# Minibinder mutations against a Methanohalophilus CBS-domain protein

The target is a putative signal transduction protein with CBS domains from Methanohalophilus.

Target sequence: MFSEREPDKGRLSKEEVYSDLDEKCSRIFVKDIMKTRPVTIKGDDSVERVLEVFNENQFHTYPVVEKNGNFLGIIDQNIILQLLLTHRAPRLDHTHLMAVKSLSESARGIMIPHPVTIPPEMDLCEVAEIMIKHKVERFCVVDNDKLAGIICKPDVIKAIYSLRG

Starting binder: MKIKLTADEFPRKPRTFYVLKIEIQSEKDPDYKLEFFAVFRDKEKFKKAVEAAERIAKEVEGYEDTAENIIKVNSLFVDAVKKVKQ

Here is the predicted structure of the unmutated complex.
Amino acid sequence: MFSEREPDKGRLSKEEVYSDLDEKCSRIFVKDIMKTRPVTIKGDDSVERVLEVFNENQFHTYPVVEKNGNFLGIIDQNIILQLLLTHRAPRLDHTHLMAVKSLSESARGIMIPHPVTIPPEMDLCEVAEIMIKHKVERFCVVDNDKLAGIICKPDVIKAIYSLRG
Amino acid sequence: MKIKLTADEFPRKPRTFYVLKIEIQSEKDPDYKLEFFAVFRDKEKFKKAVEAAERIAKEVEGYEDTAENIIKVNSLFVDAVKKVKQ
């Protein structure tokens, strides 16, 4: 029950484009496109210092590191917004965990510990597939427990777009 | 607390990779959730990590739903995965 079809008029079939992109992606690594000197917060930084870092910068997420560069965790905009609002009376339905966080004196106490990380040798399409499947917006890149950089979804999109040309 | 384990295979060229995702969510405060991903290229190590995560999830069923315990349980998963990866 086959009918004959006219030849595909495009430059490449979907299968050919997908295969070519996979090959090009495998030659580009996270370490080639990551931001290598992100603004970081030290684990012992005061909450006041953390708030200053967020006020002085435009990033959504900041890695938290030890003085030796060991990666500890992240602080994101949700944590900061909650900290800014803690001078108000706590709401009972949300406040148990947040009250514990807001009473902490340091970045280490308020951070999200052990977030998702990737090694610098991961290739471009591997990162993209994880970002798509698991809806991850950014990764901290960690090499032997040291923060090596940060990579965000826009960086991955720009890099993949460039491979098409 | 609620624990969800997701084990994914990503078949692609030149090589397949695997992801174990572990989600730990407070039932008292559902907005409080920790996520951990582990990426594997070795299928046997991936299987061992999934087995270890399943064992830990069962062992911690009785833990009280507190921030301290959620962080502690997350660390148990992290340590077990690191041990498998060596």
């Amino acid at each position: 029950m086959f009918s004959e079809r006219e030849p595909d008029k495009g430059r490449l079939s979907k299968e050919e484009v997908y295969s070519d992109l996979d090959e090009k992606c495998s030659r580009i690594f996270v370490k080639d496109i990551m931001k290598t000197r992100p603004v970081t917060i030290k684990g012992d930084d005061s909450v006041e210092r953390v708030l200053e870092v967020f006020n002085e910068n435009q990033f959504h997420t900041y890695p938290v590191v030890e003085k030796n560069g060991n990666f500890l965790g992240i602080i994101d905009q949700n944590i900061i917004l909650q900290l800014l609002l803690t001078h108000r009376a706590p709401r009972l339905d949300h406040t148990h965990l947040m009250a514990v966080k807001s009473l902490s004196e340091s970045a280490r106490g308020i951070m999200i510990p052990h977030p998702v990380t990737i090694p610098p040798e991961m290739d471009l399409c591997e990162v993209a597939e994880i970002m798509i499947k698991h809806k991850v917006e950014r990764f901290c890149v960690v090499d032997n427990d040291k923060l090596a950089g940060i990579i965000c979804k826009p960086d991955v999109i720009k890099a993949i777009y460039s491979l098409r040309g | 607390m609620k624990i969800k384990l997701t084990a994914d295979e990503f078949p692609r060229k030149p090589r397949t990779f695997y992801v174990l995702k572990i989600e730990i969510q407070s039932e008292k405060d559902p907005d409080y959730k920790l996520e951990f991903f582990a990426v594997f290229r070795d299928k046997e190590k991936f299987k061992k990590a999934v087995e270890a995560a399943e064992r830990i999830a069962k062992e911690v069923e009785g833990y009280e739903d507190t921030a301290e315990n959620i962080i502690k349980v997350n660390s148990l998963f992290v340590d077990a995965v690191k041990k498998v990866k060596q």

All structures and binding changes described here are computational predictions, not laboratory measurements.

## The binder's sheet and its neighbors

Trial 1 is D8T/F37Y, which should bind less tightly than the starting design. D8, on the binder's first strand, hydrogen-bonds to target H134, whereas threonine only grazes K133 and H134. On the third strand, F37 lies against target V116, I130, H134 and V136, and tyrosine loses I130. Either the missing hydrogen bond or a hydroxyl in this largely nonpolar patch could be responsible. Neither mutation is kept.

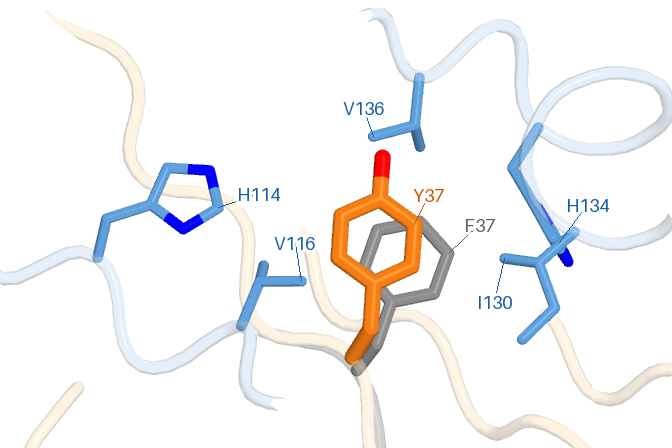
F37Y near target V116, I130, H134 and V136, with the old side chain gray, the new one orange and target residues blue. Throughout, dashed lines are the polar contacts of just the one model drawn; the discussion ignores those that don't recur across predictions.

Trial 2 introduces R15K/N74L, and the predicted interaction is essentially unaltered. Loop residue R15 only brushes target E126, and lysine loses even that. On the second helix, leucine trades N74's faint contacts with target P113 and H114 for firmer contact with P113. The starting design remains the current lead.

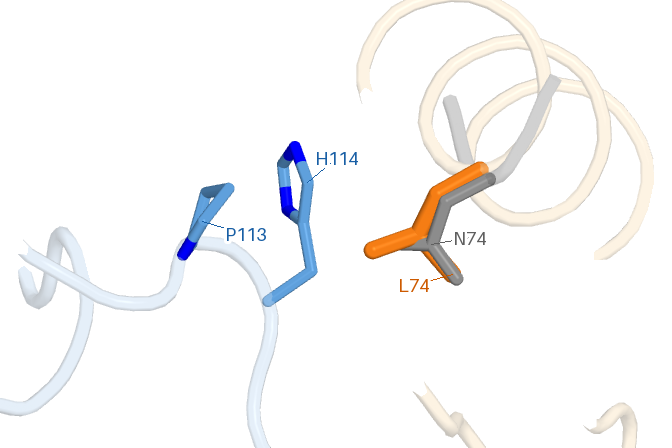
N74L beside target P113 and H114.

In trial 3, F10Y, predicted affinity stays level. Tyrosine rests against target E129 and K133 as phenylalanine does and adds a hydrogen bond to H134. That bond may only repay the cost of taking the hydroxyl away from water. F10 stays.

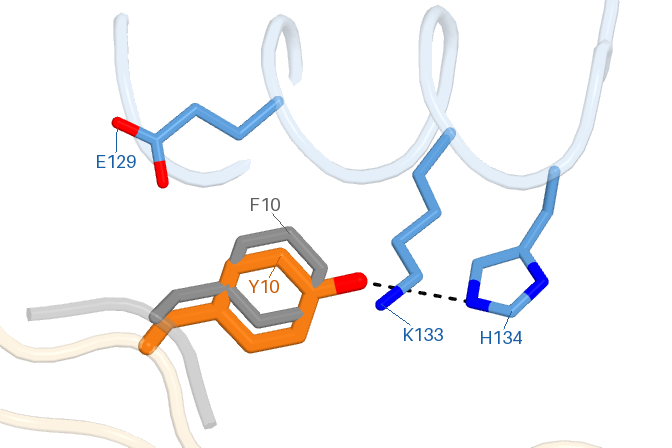
F10Y with target E129, K133 and H134.

In trial 4, D8M/D31N, the modelled interaction is greatly weakened. The binder can no longer be placed reliably, so there are no new contacts to read. D8 is the likelier source of trouble, since it bonds to target H134 while loop residue D31 has no stable partner, but the trial cannot separate them. Both are dropped.

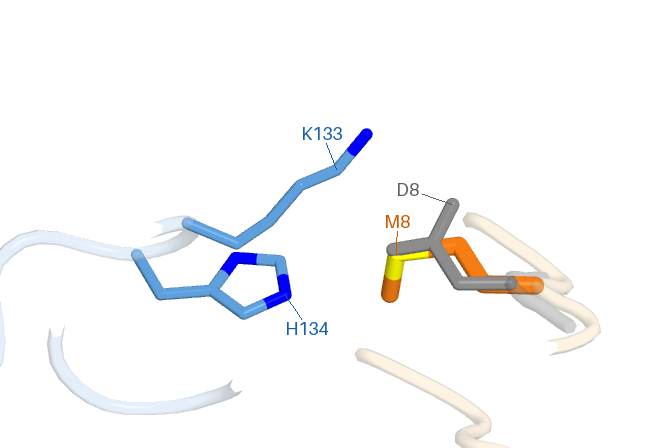
D8M near target K133 and H134.

Trial 5 puts F10W/K21L in the sequence, and expected affinity is far lower, again without a trustworthy binding position. Tryptophan may be too large for F10's place against target E129 and K133, or leucine may be a poor substitute for K21, which reaches from the second strand to H134. Neither is carried forward.

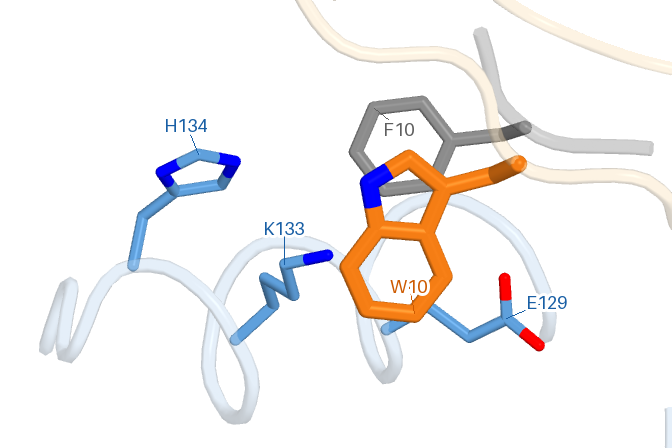
F10W near target E129, K133 and H134.

Trial 6, K21W/F37M, should bind more tightly than the current lead. Where lysine meets only target H134, tryptophan covers V116, I130, H134 and V136, the very residues F37 had covered. Methionine at 37 keeps V116 and I130. A plausible reading is that the flexible methionine makes room for a broad ring arriving from the adjacent strand, though neither is tested alone.

Nearby, binder D8 loses its hydrogen bond to target H134, and R12 gives up its salt bridge to E129 while gaining a hydrogen bond to the backbone of D22. This variant becomes the current lead.

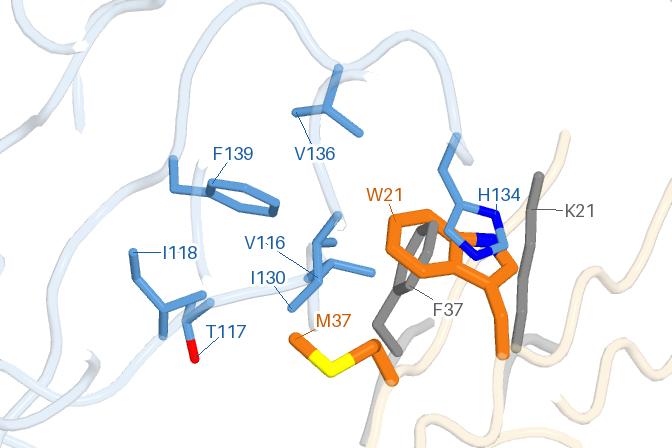
K21W and F37M among target V116, I130, H134, V136 and F139.

## The loops and first strand

Trial 7 introduces Y32F, and the modelled interaction persists about as before. In this lead, neither ring holds a consistent contact with the target from this loop, so the hydroxyl apparently has little to contribute. Y32 stays.

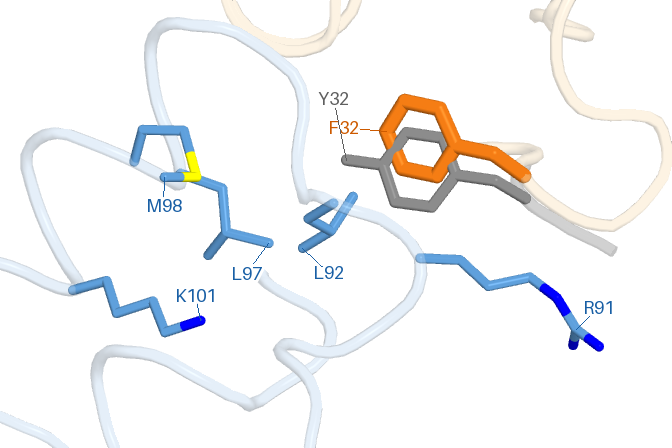
Y32F with target R91, L92, L97, M98 and K101.

For trial 8, D8Y/K28N/F36L, predicted affinity falls. In the current lead, D8 forms a salt bridge with target K133. Tyrosine touches K133 and hydrogen-bonds to H134, but cannot pair charges. N28 loses the lysine's faint contact with target H94, and position 36 skims V116 either way. The lost salt bridge is a reasonable suspect, and all three mutations are discarded.

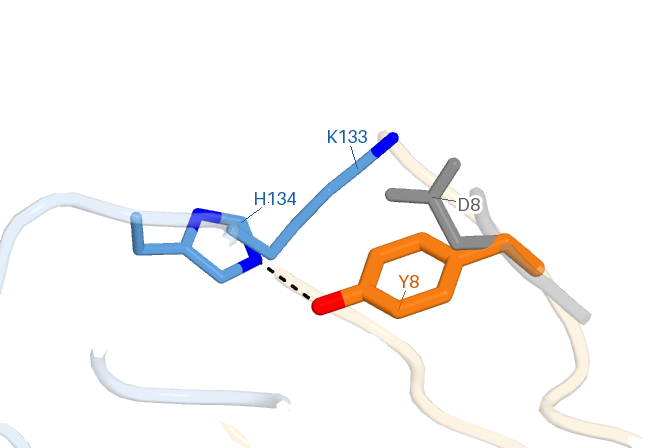
D8Y beside target K133 and H134.

In trial 9, R41Y/I71L/S75D, the predicted interaction is strengthened. Loop residue R41 gives up a salt bridge to target E126, but tyrosine both hydrogen-bonds to that glutamate and lies against it. On the second helix, L71 just reaches target H114, where isoleucine had no lasting contact, and position 75 has no partner before or after. Y41 is the clearest local change, although the credit belongs to the set. All three enter the current lead.

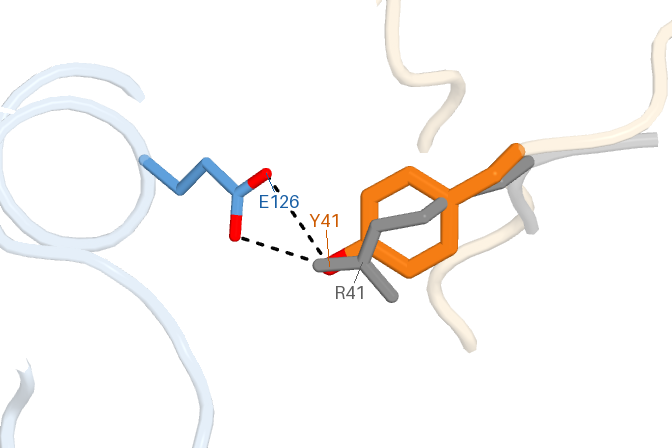
R41Y next to target E126.

With trial 10's A7P/F10Y/F17Y in the sequence, expected affinity is lower. Y10 now only grazes target E129 and K133. On the second strand, Y17 keeps E126 and I130 but replaces F17's close fit against E129 with a hydrogen bond. Position 7 makes no steady contact, though proline could distort its strand. Since F10Y alone was neutral in an earlier background, the other mutations or the combination look more suspect. None is kept.

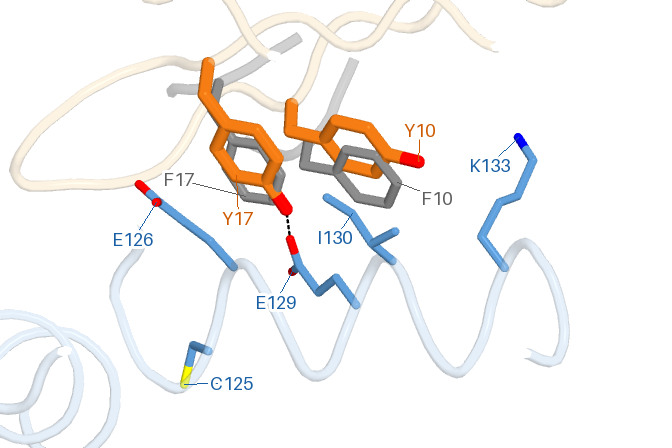
F10Y and F17Y with target E126, E129, I130 and K133.

Trial 11, D8L/K13A/D65E, should bind less tightly than the current lead. Leucine still touches target K133 but cannot form the salt bridge. A13 loses the lysine's light contacts with target S19 and D22, and position 65 has no partner in either form. Binder R12 also loses its hydrogen bond to the D22 backbone. New polar contacts elsewhere apparently fail to compensate, and the lead is unchanged.

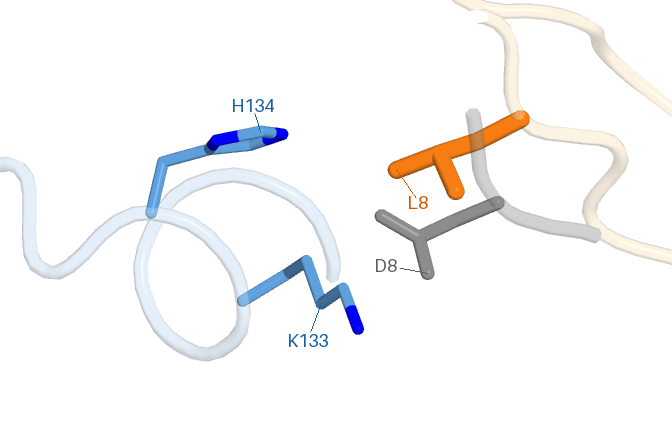
D8L beside target K133 and H134.

## The loop facing the target's acidic patch

Trial 12 introduces D8Y/R12Y/R15Y, and the predicted interaction weakens sharply, leaving no dependable pose. In the current lead, R12 forms salt bridges with target D22, D123 and E126, R15 brushes E126, and D8 pairs with K133. Neutral tyrosines can replace none of the charge pairs, which probably explains the size of the loss. The variant is set aside.

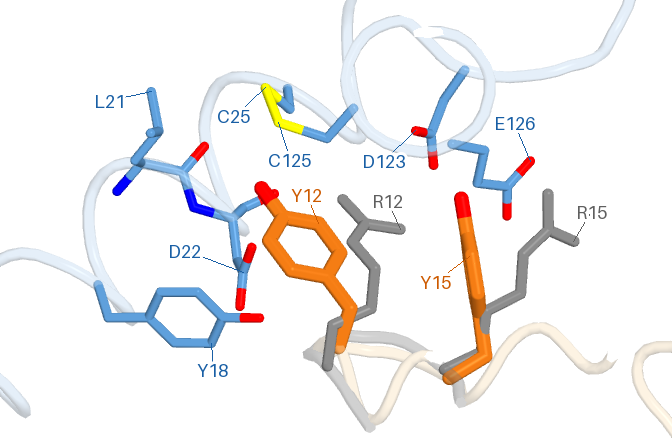
R12Y and R15Y, laid onto the earlier design's pose, near target D22, D123 and E126.

For trial 13, R12N/D29Q/Y32F, predicted affinity falls. Short, neutral asparagine only skims target D22, C125, E126 and E129, without the arginine's salt bridges. Q29 loses the aspartate's hydrogen bond to target H96, while position 32 touches L97 with either ring. Y32F was harmless before, which points toward the other two mutations. None is retained.

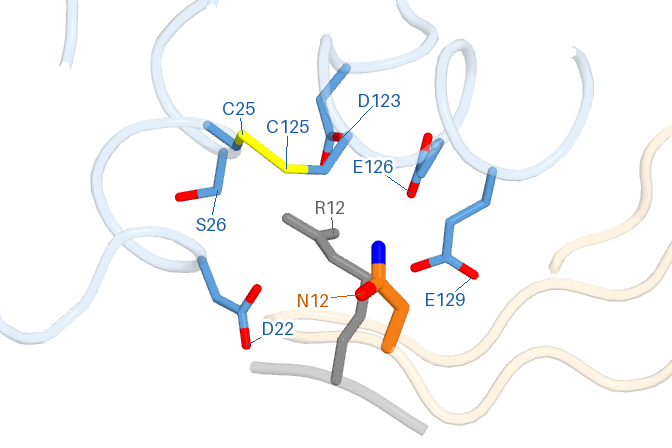
R12N near target D22, D123, E126 and E129.

In trial 14, P14V, the modelled interaction is strengthened. Proline contacts target S26, and valine keeps that while adding contact with D22 and a backbone hydrogen bond to it. Unlike proline, valine has a backbone NH to donate, and it may also let the loop settle closer. Binder Y32 loses touch with target L97, but this single mutation gives the new current lead.

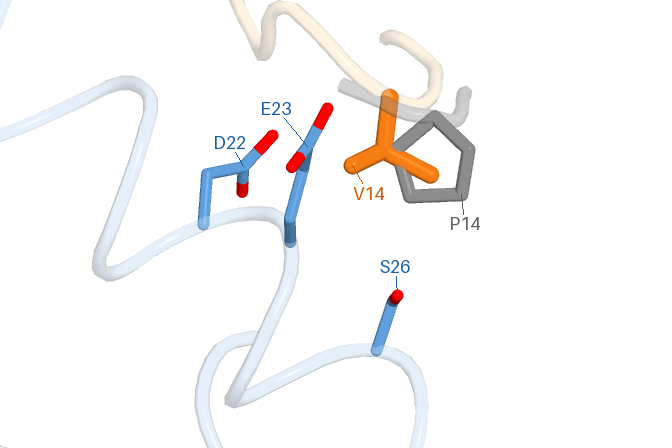
P14V beside target D22, E23 and S26.

Once trial 15's F10M/F17Y/Y41A is in the sequence, expected affinity is far lower. M10 loses target K133 and hardly reaches E129. Y17 holds E126 but loses E129 and I130, and A41 is too short to replace the tyrosine's contacts with E126. Coverage of one target helix thins at three places, which probably accounts for the large drop. The lead stands.

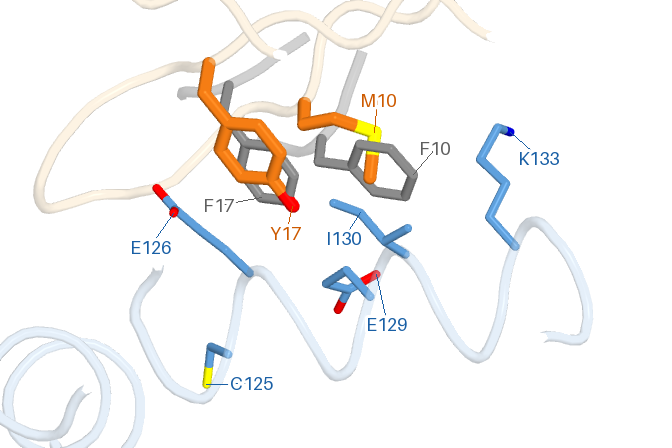
F10M and F17Y near target E126, E129, I130 and K133.

## The third strand, second helix and adjoining loop

Trial 16, M37L, should bind less tightly than the current lead. Methionine touches target V116 here, and leucine touches both V116 and I130, so the contacts do not explain the loss. Branched leucine may fit less comfortably beside binder W21. M37 stays.

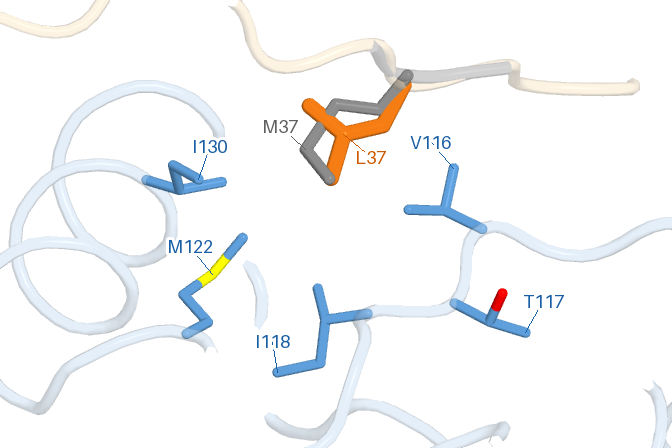
M37L with target V116, I118, M122 and I130.

Trial 17 introduces R12G/L71F, and the predicted interaction weakens. Glycine removes the salt bridges to target D22, D123 and E126. F71 sits against target A99 and P113, where leucine only brushed P113 and H114, but the binder shifts and V14 loses its hold on D22. Losing arginine is the likelier cause, consistent with the other R12 replacements. Both mutations are dropped.

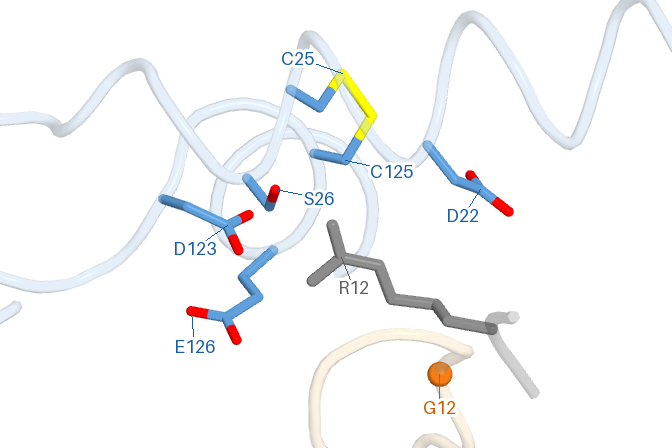
R12G near target D22, D123 and E126.

For trial 18, F36W/N74Q, predicted affinity rises. F36 only skims target V116, whereas the larger tryptophan lies against H114. From the second helix, glutamine turns asparagine's faint contact with H114 into a firm one. Extra reach toward the same histidine probably helps, though the two contributions cannot be separated. Elsewhere, binder M37 gains target F139 and R15 hydrogen-bonds to the E121 backbone, while V14 loses its hydrogen bond to D22. Both mutations are kept.

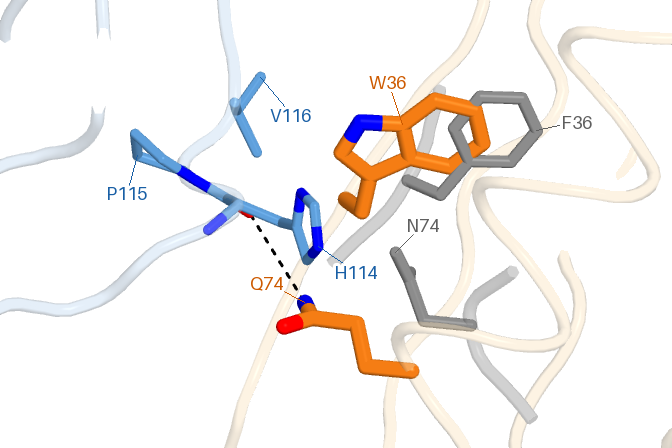
F36W and N74Q around target H114, P115 and V116.

## The whole interface

The best design is the trial 18 variant, carrying P14V/K21W/F36W/F37M/R41Y/I71L/N74Q/S75D. It is predicted to bind far better than the start, with a confidently modelled interface.

Final binder: MKIKLTADEFPRKVRTFYVLWIEIQSEKDPDYKLEWMAVFYDKEKFKKAVEAAERIAKEVEGYEDTAENILKVQDLFVDAVKKVKQ

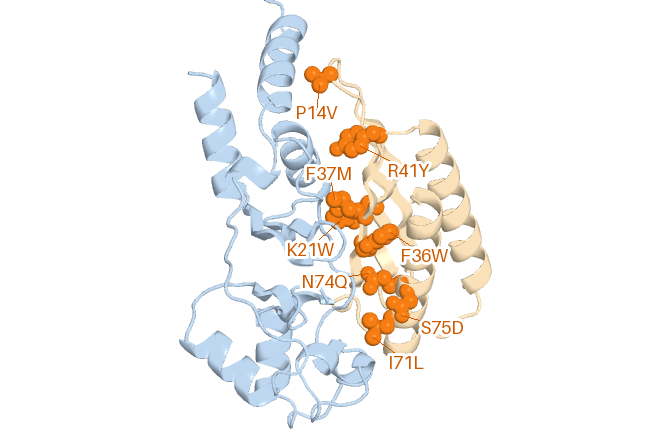
The final complex, with the target pale blue, the binder pale orange and side chains that differ from the start as orange spheres.

## What this target wants from a binder

The predictions favor a nonpolar center over target V116, I130, H134 and V136, with a broad tryptophan at binder position 21, a flexible methionine at 37 and V19 alongside. They also favor aromatic cover for the helix bearing target E126, E129 and K133, supplied by binder F10, F17 and Y41. Tyrosine at 10 is tolerated on its own.

Around that center, they favor complementary charges: arginine at binder position 12 for target D22, D123 and E126, supported by R15, and aspartate at 8 for K133. Every variant replacing R12 or D8 has lower predicted affinity, although each carries other mutations too.

At the edges, the models prefer valine to proline at binder position 14, beside target S26, and side chains long enough to reach target H114 at 36 and 74. In the final model, binder D75 and V78 also meet H114, L71 contacts A99 and P113, and E68 pairs with K101.

The predictions argue against removing the charges at 8 and 12, putting leucine at 37, or stripping the rings at 10 and 41 together. Tyrosine at 17 appears only in variants predicted to bind less well. An added hydrogen bond or hydrophobic contact is not enough to expect tighter binding, as F10Y and M37L show.